# Designing a minibinder against a HigA family antidote protein

The target is a HigA family addiction module antidote protein from Alphaproteobacteria.

Target sequence: MTRITTHPGEILKEEFLVPMELSARQLALAIDIPANRITEILRGRRSVTADTALRLARYFNTSAEFWMNLQVAHDLSKAAAESKKELKRIKPAV

Starting binder sequence: NEIAELLEEMEKALDNEDYDYIHEIIQELQQAVQQQLQQTQDPQQQAALQDIRSLVNLMDRIYQRGRPKGKIRKHFGFLIFLAKELVKKLQ

Here is the predicted structure of the unmutated complex.
Amino acid sequence: MTRITTHPGEILKEEFLVPMELSARQLALAIDIPANRITEILRGRRSVTADTALRLARYFNTSAEFWMNLQVAHDLSKAAAESKKELKRIKPAV
Amino acid sequence: NEIAELLEEMEKALDNEDYDYIHEIIQELQQAVQQQLQQTQDPQQQAALQDIRSLVNLMDRIYQRGRPKGKIRKHFGFLIFLAKELVKKLQ
Repeated sequence: MTRITTHPGEILKEEFLVPMELSARQLALAIDIPANRITEILRGRRSVTADTALRLARYFNTSAEFWMNLQVAHDLSKAAAESKKELKRIKPAV
Repeated sequence: NEIAELLEEMEKALDNEDYDYIHEIIQELQQAVQQQLQQTQDPQQQAALQDIRSLVNLMDRIYQRGRPKGKIRKHFGFLIFLAKELVKKLQ
């Protein structure tokens, strides 16, 4: 069972770029962002922002929300796992 | 909810490594999501269903390419989790 969900960069790499035989540089050129930004996303070091999600959506014919939902799930699962004790100390207001 | 039940069944099938059954469930999910899209007029539910459809279609594409079973298990576990979170918006 996966507690921390997969970074969207891994989905982008393994389920989009690899099957389409696209390099990070070819993608970066196609969607007009720096190649190092793509590389960092693929390695899980950089989040997919809304701007990047819109560009990926246009290029791959997905919704932007598809990419944003992947990122949000990853961020929340990671933060929840890393801060479990600290979060339990916060008392609900309601 | 039929989509929620199918996602639970797919999670069990994934734990049992029953990949033929997983493919059957993917097809049932595609049909169920499309049917509910045709029936709902609520924009929030439509948006959630469209995102669920994209996730199920991605799972179908991963399956059809014959990915190694370890990769299917990893990616499907994540995609099922995300789909289940989206199903909560249908309530």

All structures and outcomes here are computed predictions, and none has been tested experimentally.

## Aspartate 51 to asparagine, histidine 75 to arginine, phenylalanine 78 to methionine

Each mutant alters the template, the best binder so far, initially the starting design. How does this one compare?

Result: Predicted affinity decreases, and the complex cannot be placed reliably. In the template, binder Asp51 hydrogen-bonds to target Ser63, His75 hydrogen-bonds to target Glu15, and Phe78 lies against target Thr5, Thr6, Leu70 and Ala73. Disturbing any of these could be responsible.

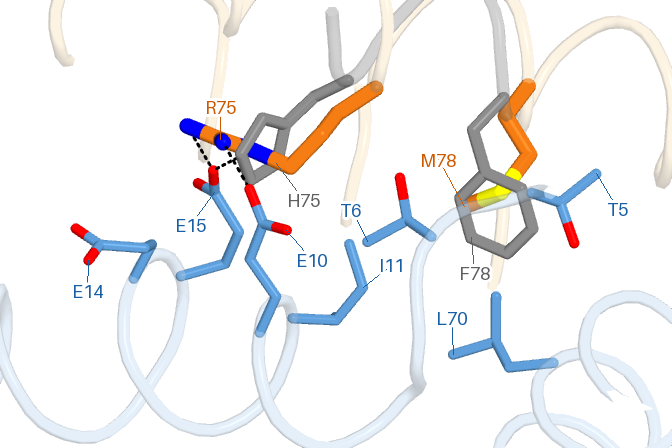
Histidine 75 to arginine and phenylalanine 78 to methionine near target Thr6, Glu15 and Leu70, with old side chains gray, new ones orange and target residues blue. Dashes in these pictures mark polar contacts in a single prediction; some don't hold up in repeat predictions, and the text doesn't count them.

## Arginine 65 to histidine

What does a shorter, mostly neutral side chain do here in helix 3?

Result: Predicted affinity holds steady, and the template stays. Binder Arg65 forms a salt bridge with target Glu15 and rests against Pro19, whereas histidine only grazes Pro19. That bridge appears dispensable.

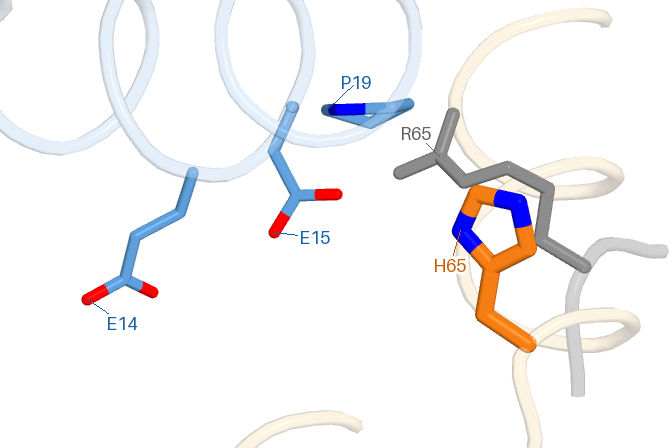
Arginine 65 to histidine beside target Glu14, Glu15 and Pro19.

## Leucine 55 to glycine, arginine 67 to glutamate

What follows from removing one side chain and reversing another's charge?

Result: The mutant's predicted affinity decreases, with no dependable binding geometry. Binder Leu55 covers target Phe66, and loop residue Arg67 pairs with target Glu14 and Glu15. Glycine may cost hydrophobic contact and helix stability, while glutamate may repel those acids.

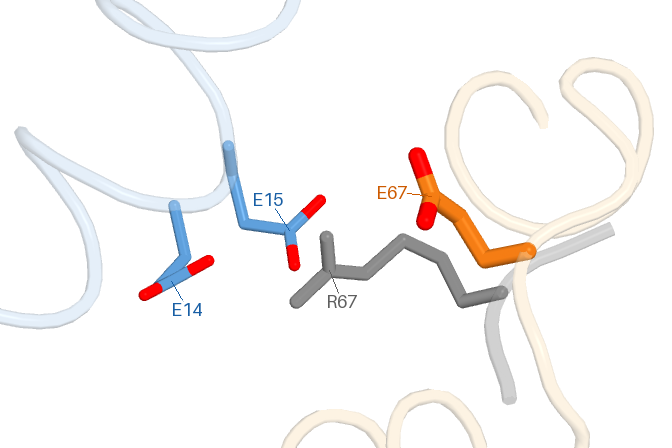
Arginine 67 to glutamate near target Glu14 and Glu15.

## Phenylalanine 78 to leucine, leucine 82 to arginine

How does helix 4 respond to this pair?

Result: Predicted affinity decreases, and the binder's position is uncertain. Its original Phe78 and Leu82 both contact target Leu70. Shrinking one and charging the other plausibly spoils this nonpolar patch, though their effects cannot be separated.

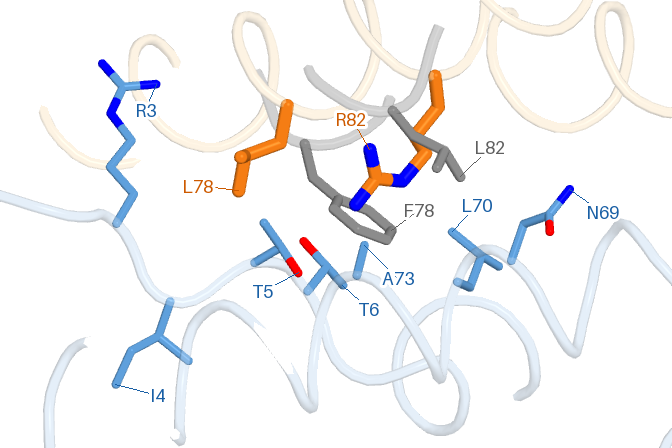
Phenylalanine 78 to leucine and leucine 82 to arginine near target Thr5, Asn69, Leu70 and Ala73.

## Lysine 74 to isoleucine, phenylalanine 81 to leucine

What about aliphatic side chains at these helix 4 positions?

Result: Affinity is predicted to decrease, and no trustworthy complex emerges. Isoleucine cannot reproduce binder Lys74's salt bridge with target Glu10. Phe81 has no persistent target contact, making the lysine the likelier, but unproven, cause.

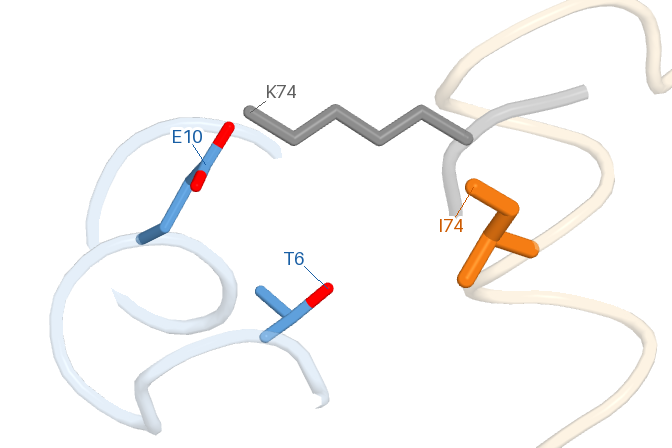
Lysine 74 to isoleucine beside target Thr6 and Glu10.

## Arginine 67 to tyrosine, leucine 82 to threonine, leucine 86 to asparagine

How do neutral polar residues fare in the loop and helix 4?

Result: Predicted affinity decreases, leaving the docking unresolved. The binder gives up the charge facing target Glu14 and Glu15, the leucine against target Asn69 and Leu70, and another that skims Asn69. Lost attraction and lost packing may both matter.

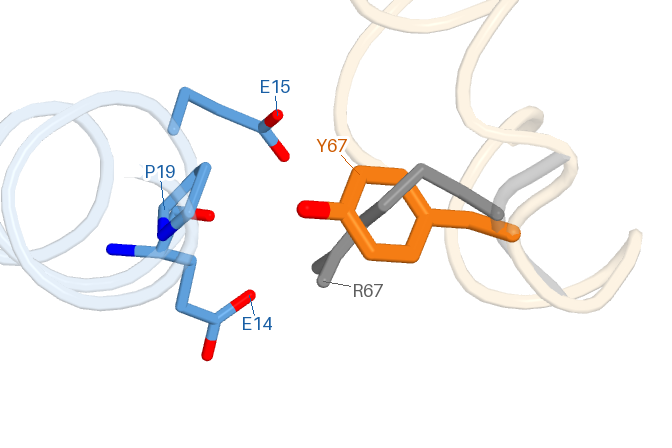
Arginine 67 to tyrosine, overlaid on the earlier design's pose, near target Glu14, Glu15 and Pro19.

## Alanine 47 to glutamine

What does a longer, polar side chain do at this helix 3 position?

Result: Predicted affinity increases, and this mutant becomes the template. Binder Ala47 has no lasting target contact, while glutamine just reaches target Ser63 and Glu65. Elsewhere, binder Phe78 loses target Thr5. The amide may suit this polar edge, but such light contacts explain little.

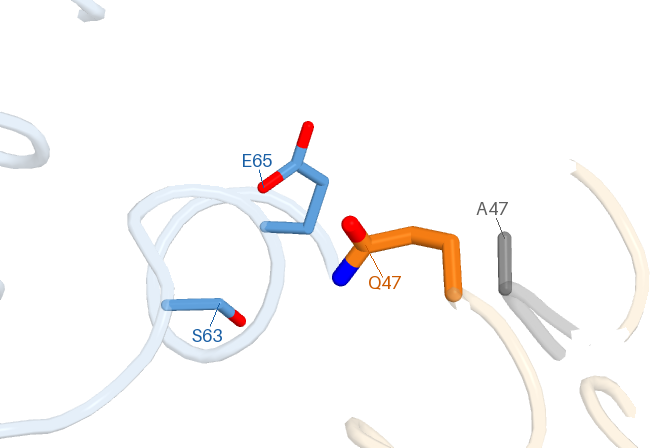
Alanine 47 to glutamine near target Ser63 and Glu65.

## Leucine 58 to lysine, isoleucine 62 to lysine, leucine 79 to aspartate

What happens when these hydrophobic residues become charged?

Result: Predicted affinity decreases sharply, with no credible arrangement of the chains. In the template, Leu58 sits against target Phe16 and Phe66, Ile62 meets target Glu15, and Leu79 brushes target Leu70. Burying charges among nonpolar groups is probably costly, and may also disturb the binder's fold.

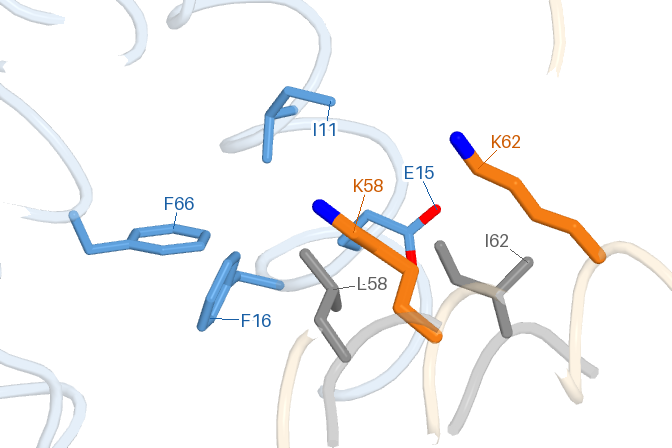
Leucine 58 to lysine and isoleucine 62 to lysine near target Ile11, Glu15, Phe16 and Phe66.

## Isoleucine 62 to valine, lysine 71 to arginine

How does a conservative pair compare?

Result: Predicted affinity decreases, and the modelled placement is unreliable. Binder Ile62 leans on target Glu15, and Lys71 forms a salt bridge with target Glu14. Both substitutions preserve that chemistry, so size may matter, but the contacts give no clear explanation.

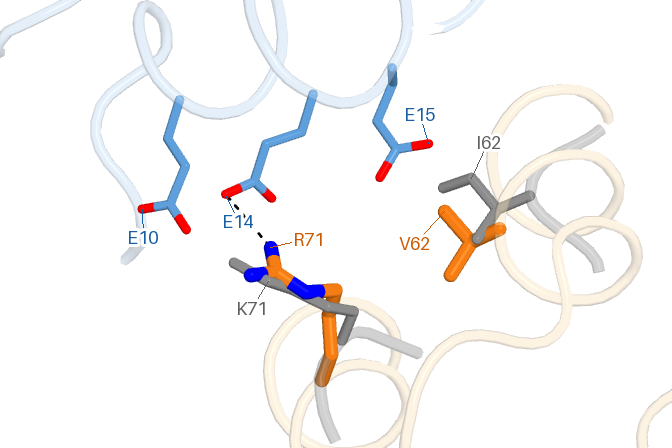
Isoleucine 62 to valine and lysine 71 to arginine near target Glu10, Glu14 and Glu15.

## Aspartate 51 to glutamate, arginine 67 to lysine

What if both charges stay but their reach changes?

Result: Computed affinity decreases. Binder Lys67 keeps the salt bridges to target Glu14 and Glu15, but Glu51 trades the hydrogen bond to target Ser63 for a place beside target Glu65. Repulsion is a plausible cause, although binder His75 also loses its hydrogen bond to target Glu15.

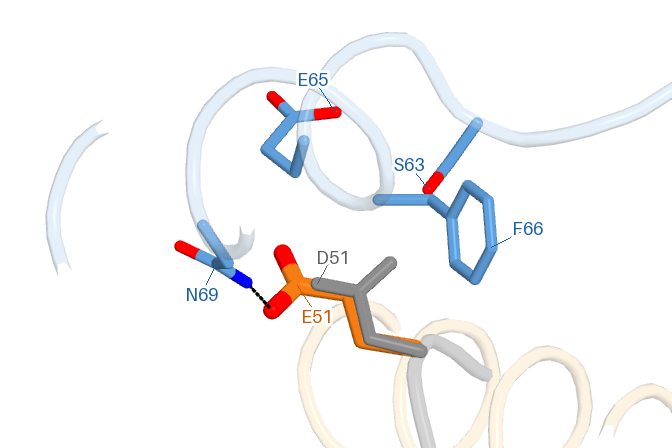
Aspartate 51 to glutamate near target Ser63, Glu65, Phe66 and Asn69.

## Arginine 65 to tyrosine

How does a phenol ring do here?

Result: There is a large decrease in predicted affinity, and no convincing complex. Histidine gives up the same salt bridge to target Glu15 harmlessly, so lost charge seems insufficient as an explanation. The bulkier ring may fit poorly near target Pro19.

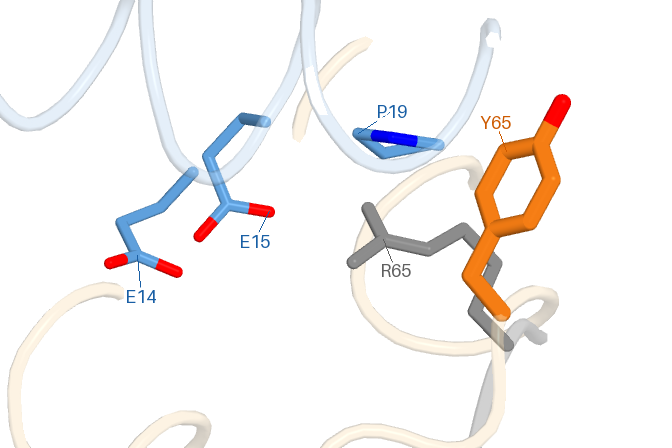
Arginine 65 to tyrosine beside target Glu14, Glu15 and Pro19.

## Aspartate 51 to valine, serine 54 to glutamate, phenylalanine 78 to aspartate

What comes of removing one acid and adding two others?

Result: Predicted affinity increases greatly, and all three substitutions enter the template. Binder Val51 lies against target Glu65 without a like charge, giving up the hydrogen bond to Ser63. Where Ser54 touched target Phe66, Glu54 also reaches Thr62 and hydrogen-bonds to Ser63's backbone and side chain.

Binder Asp78 exchanges the ring's nonpolar contacts for a salt bridge with target Arg3 and hydrogen bonds to Thr6's backbone and side chain. Binder Lys74 leaves target Glu10 to hydrogen-bond with Thr6 and the Ile4 backbone, while binder Arg67 loses its salt bridges. Both new acids seem well matched to the target's loops, but this mutant cannot apportion credit.

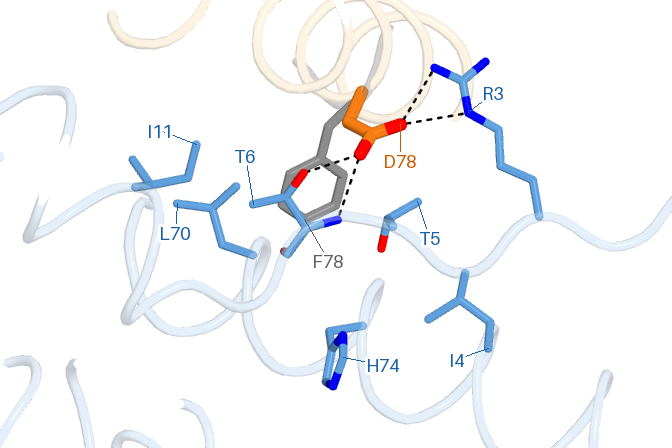
Phenylalanine 78 to aspartate near target Arg3, Thr5, Thr6 and Leu70.

## Glutamate 54 to methionine

What does a nonpolar side chain of similar length do?

Result: Predicted affinity decreases steeply. Binder Met54 still touches target Thr62, Ser63 and Phe66, but the hydrogen bonds to Ser63 disappear. This single substitution suggests that the site needs an acceptor, and that filling the space is not enough.

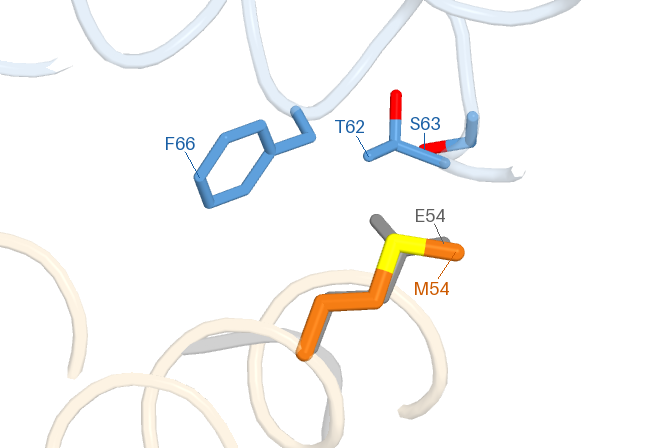
Glutamate 54 to methionine beside target Thr62, Ser63 and Phe66.

## Leucine 58 to phenylalanine, arginine 61 to tyrosine, phenylalanine 81 to leucine

What if helix 3 gains rings while helix 4 loses one?

Result: A large decrease in affinity is predicted. Binder Phe58 extends beyond target Phe66 to Ile11, Glu15 and Phe16. Tyr61 exchanges contact with target Phe16 for a hydrogen bond to the Glu15 backbone, and Leu81 leaves target Thr5, scarcely reaching Arg3. Crowding or the lost Thr5 contact could be responsible; extra contacts need not mean a better fit.

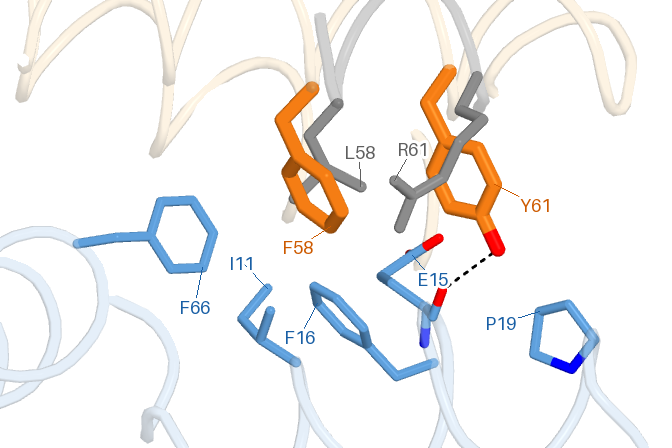
Leucine 58 to phenylalanine and arginine 61 to tyrosine near target Ile11, Glu15, Phe16 and Phe66.

## Glycine 77 to tryptophan

How does the largest side chain compare with none in helix 4?

Result: Predicted affinity is essentially unchanged, so glycine stays. Binder Trp77 rests against target Arg3, which glycine hardly reaches. There appears to be room here, but little reward for filling it.

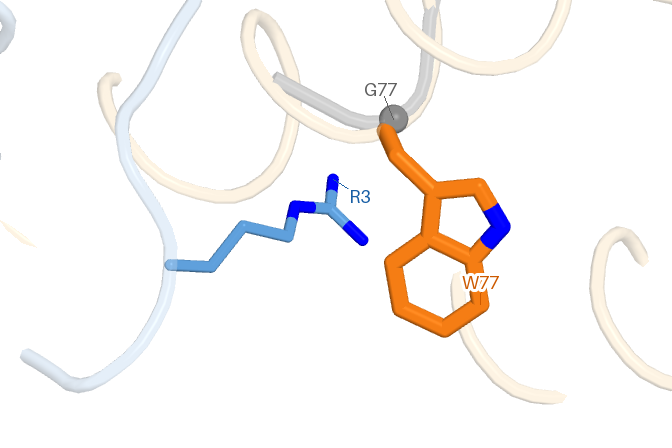
Glycine 77 to tryptophan beside target Arg3.

## Aspartate 78 to asparagine

What happens when the shape stays and the charge goes?

Result: Predicted affinity decreases markedly. Binder Asn78 hydrogen-bonds to target Arg3 and Thr6, but loses the salt bridge and the bond to Thr6's backbone. Binder Lys74 also abandons target Ile4 and Thr6 for Glu10. The carboxylate apparently organizes this whole network.

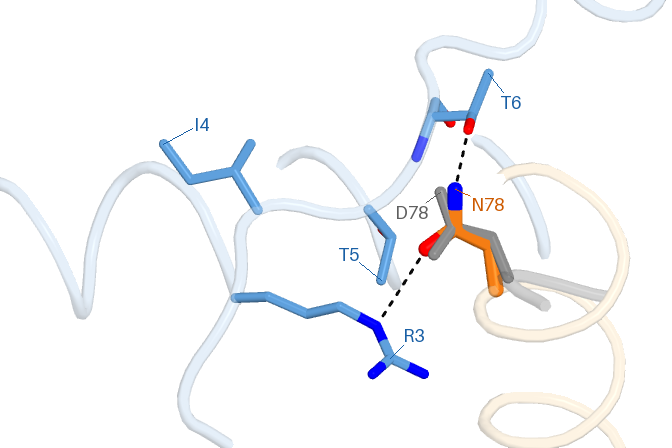
Aspartate 78 to asparagine near target Arg3, Ile4, Thr5 and Thr6.

## Leucine 55 to tyrosine, isoleucine 72 to threonine

What do hydroxyl-bearing residues do in helices 3 and 4?

Result: Predicted affinity increases, making this the template. Binder Tyr55 keeps leucine's contact with target Phe66 and adds a hydrogen bond to its backbone. Thr72, like isoleucine, only skims target Glu15, while binder His75 gains contact with target Glu15 and binder Leu82 with target Ala73. Tyrosine is the likelier contributor, though it is not tested alone.

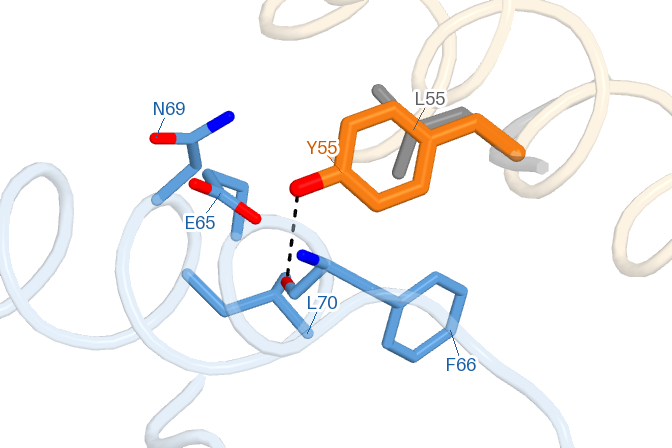
Leucine 55 to tyrosine near target Glu65, Phe66, Asn69 and Leu70.

## Lysine 84 to glutamine

What does neutralizing this helix 4 residue do?

Result: Predicted affinity stays about level, and lysine is retained. Neither side chain contacts the target consistently, which probably explains the indifference.

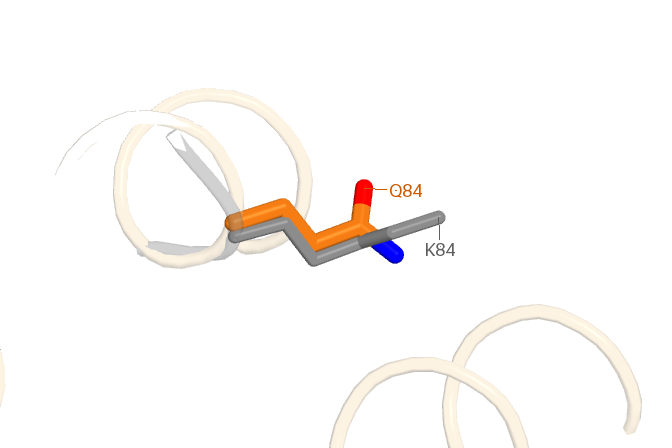
Lysine 84 to glutamine, with no target residue close enough to draw.

## What the predictions favor

The best design carries Gln47, Val51, Glu54, Tyr55, Thr72 and Asp78. Its predicted affinity is far above the starting binder's, and its interface is modelled with confidence.

Final binder sequence: NEIAELLEEMEKALDNEDYDYIHEIIQELQQAVQQQLQQTQDPQQQQALQVIREYVNLMDRIYQRGRPKGKTRKHFGDLIFLAKELVKKLQ

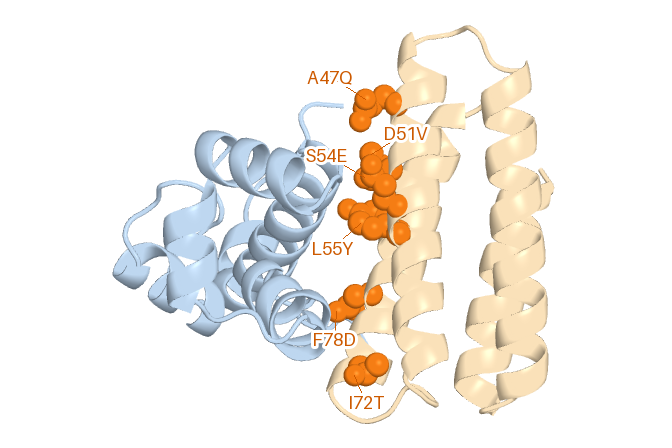
The final complex, with the target pale blue, the binder pale orange and side chains that differ from the start as orange spheres.

The clearest predicted preference is for acids on the binder that engage the target's loops: Glu54 at target Ser63, and Asp78 at target Arg3 and Thr6, supported by binder Lys74. Near target Glu65, the predictions favor neutral residues, namely Val51 and Gln47, which hydrogen-bonds to it in the final design.

The target's nonpolar patch seems to suit binder Tyr55 and Leu58 against Phe66, Leu82 against Leu70 and Ala73, and Phe81 against nearby Thr5. Binder Arg61, Ile62, Arg65, Lys71 and His75 meet the acidic stretch around target Glu14 and Glu15. Support for these positions comes mostly from contacts and combined substitutions, so it is less certain.

The predictions argue against methionine at binder position 54, asparagine at 78 and tyrosine at 65. More tentatively, they disfavor glutamate at 51, extra bulk at 58 and 61, and charges facing the target's nonpolar patch.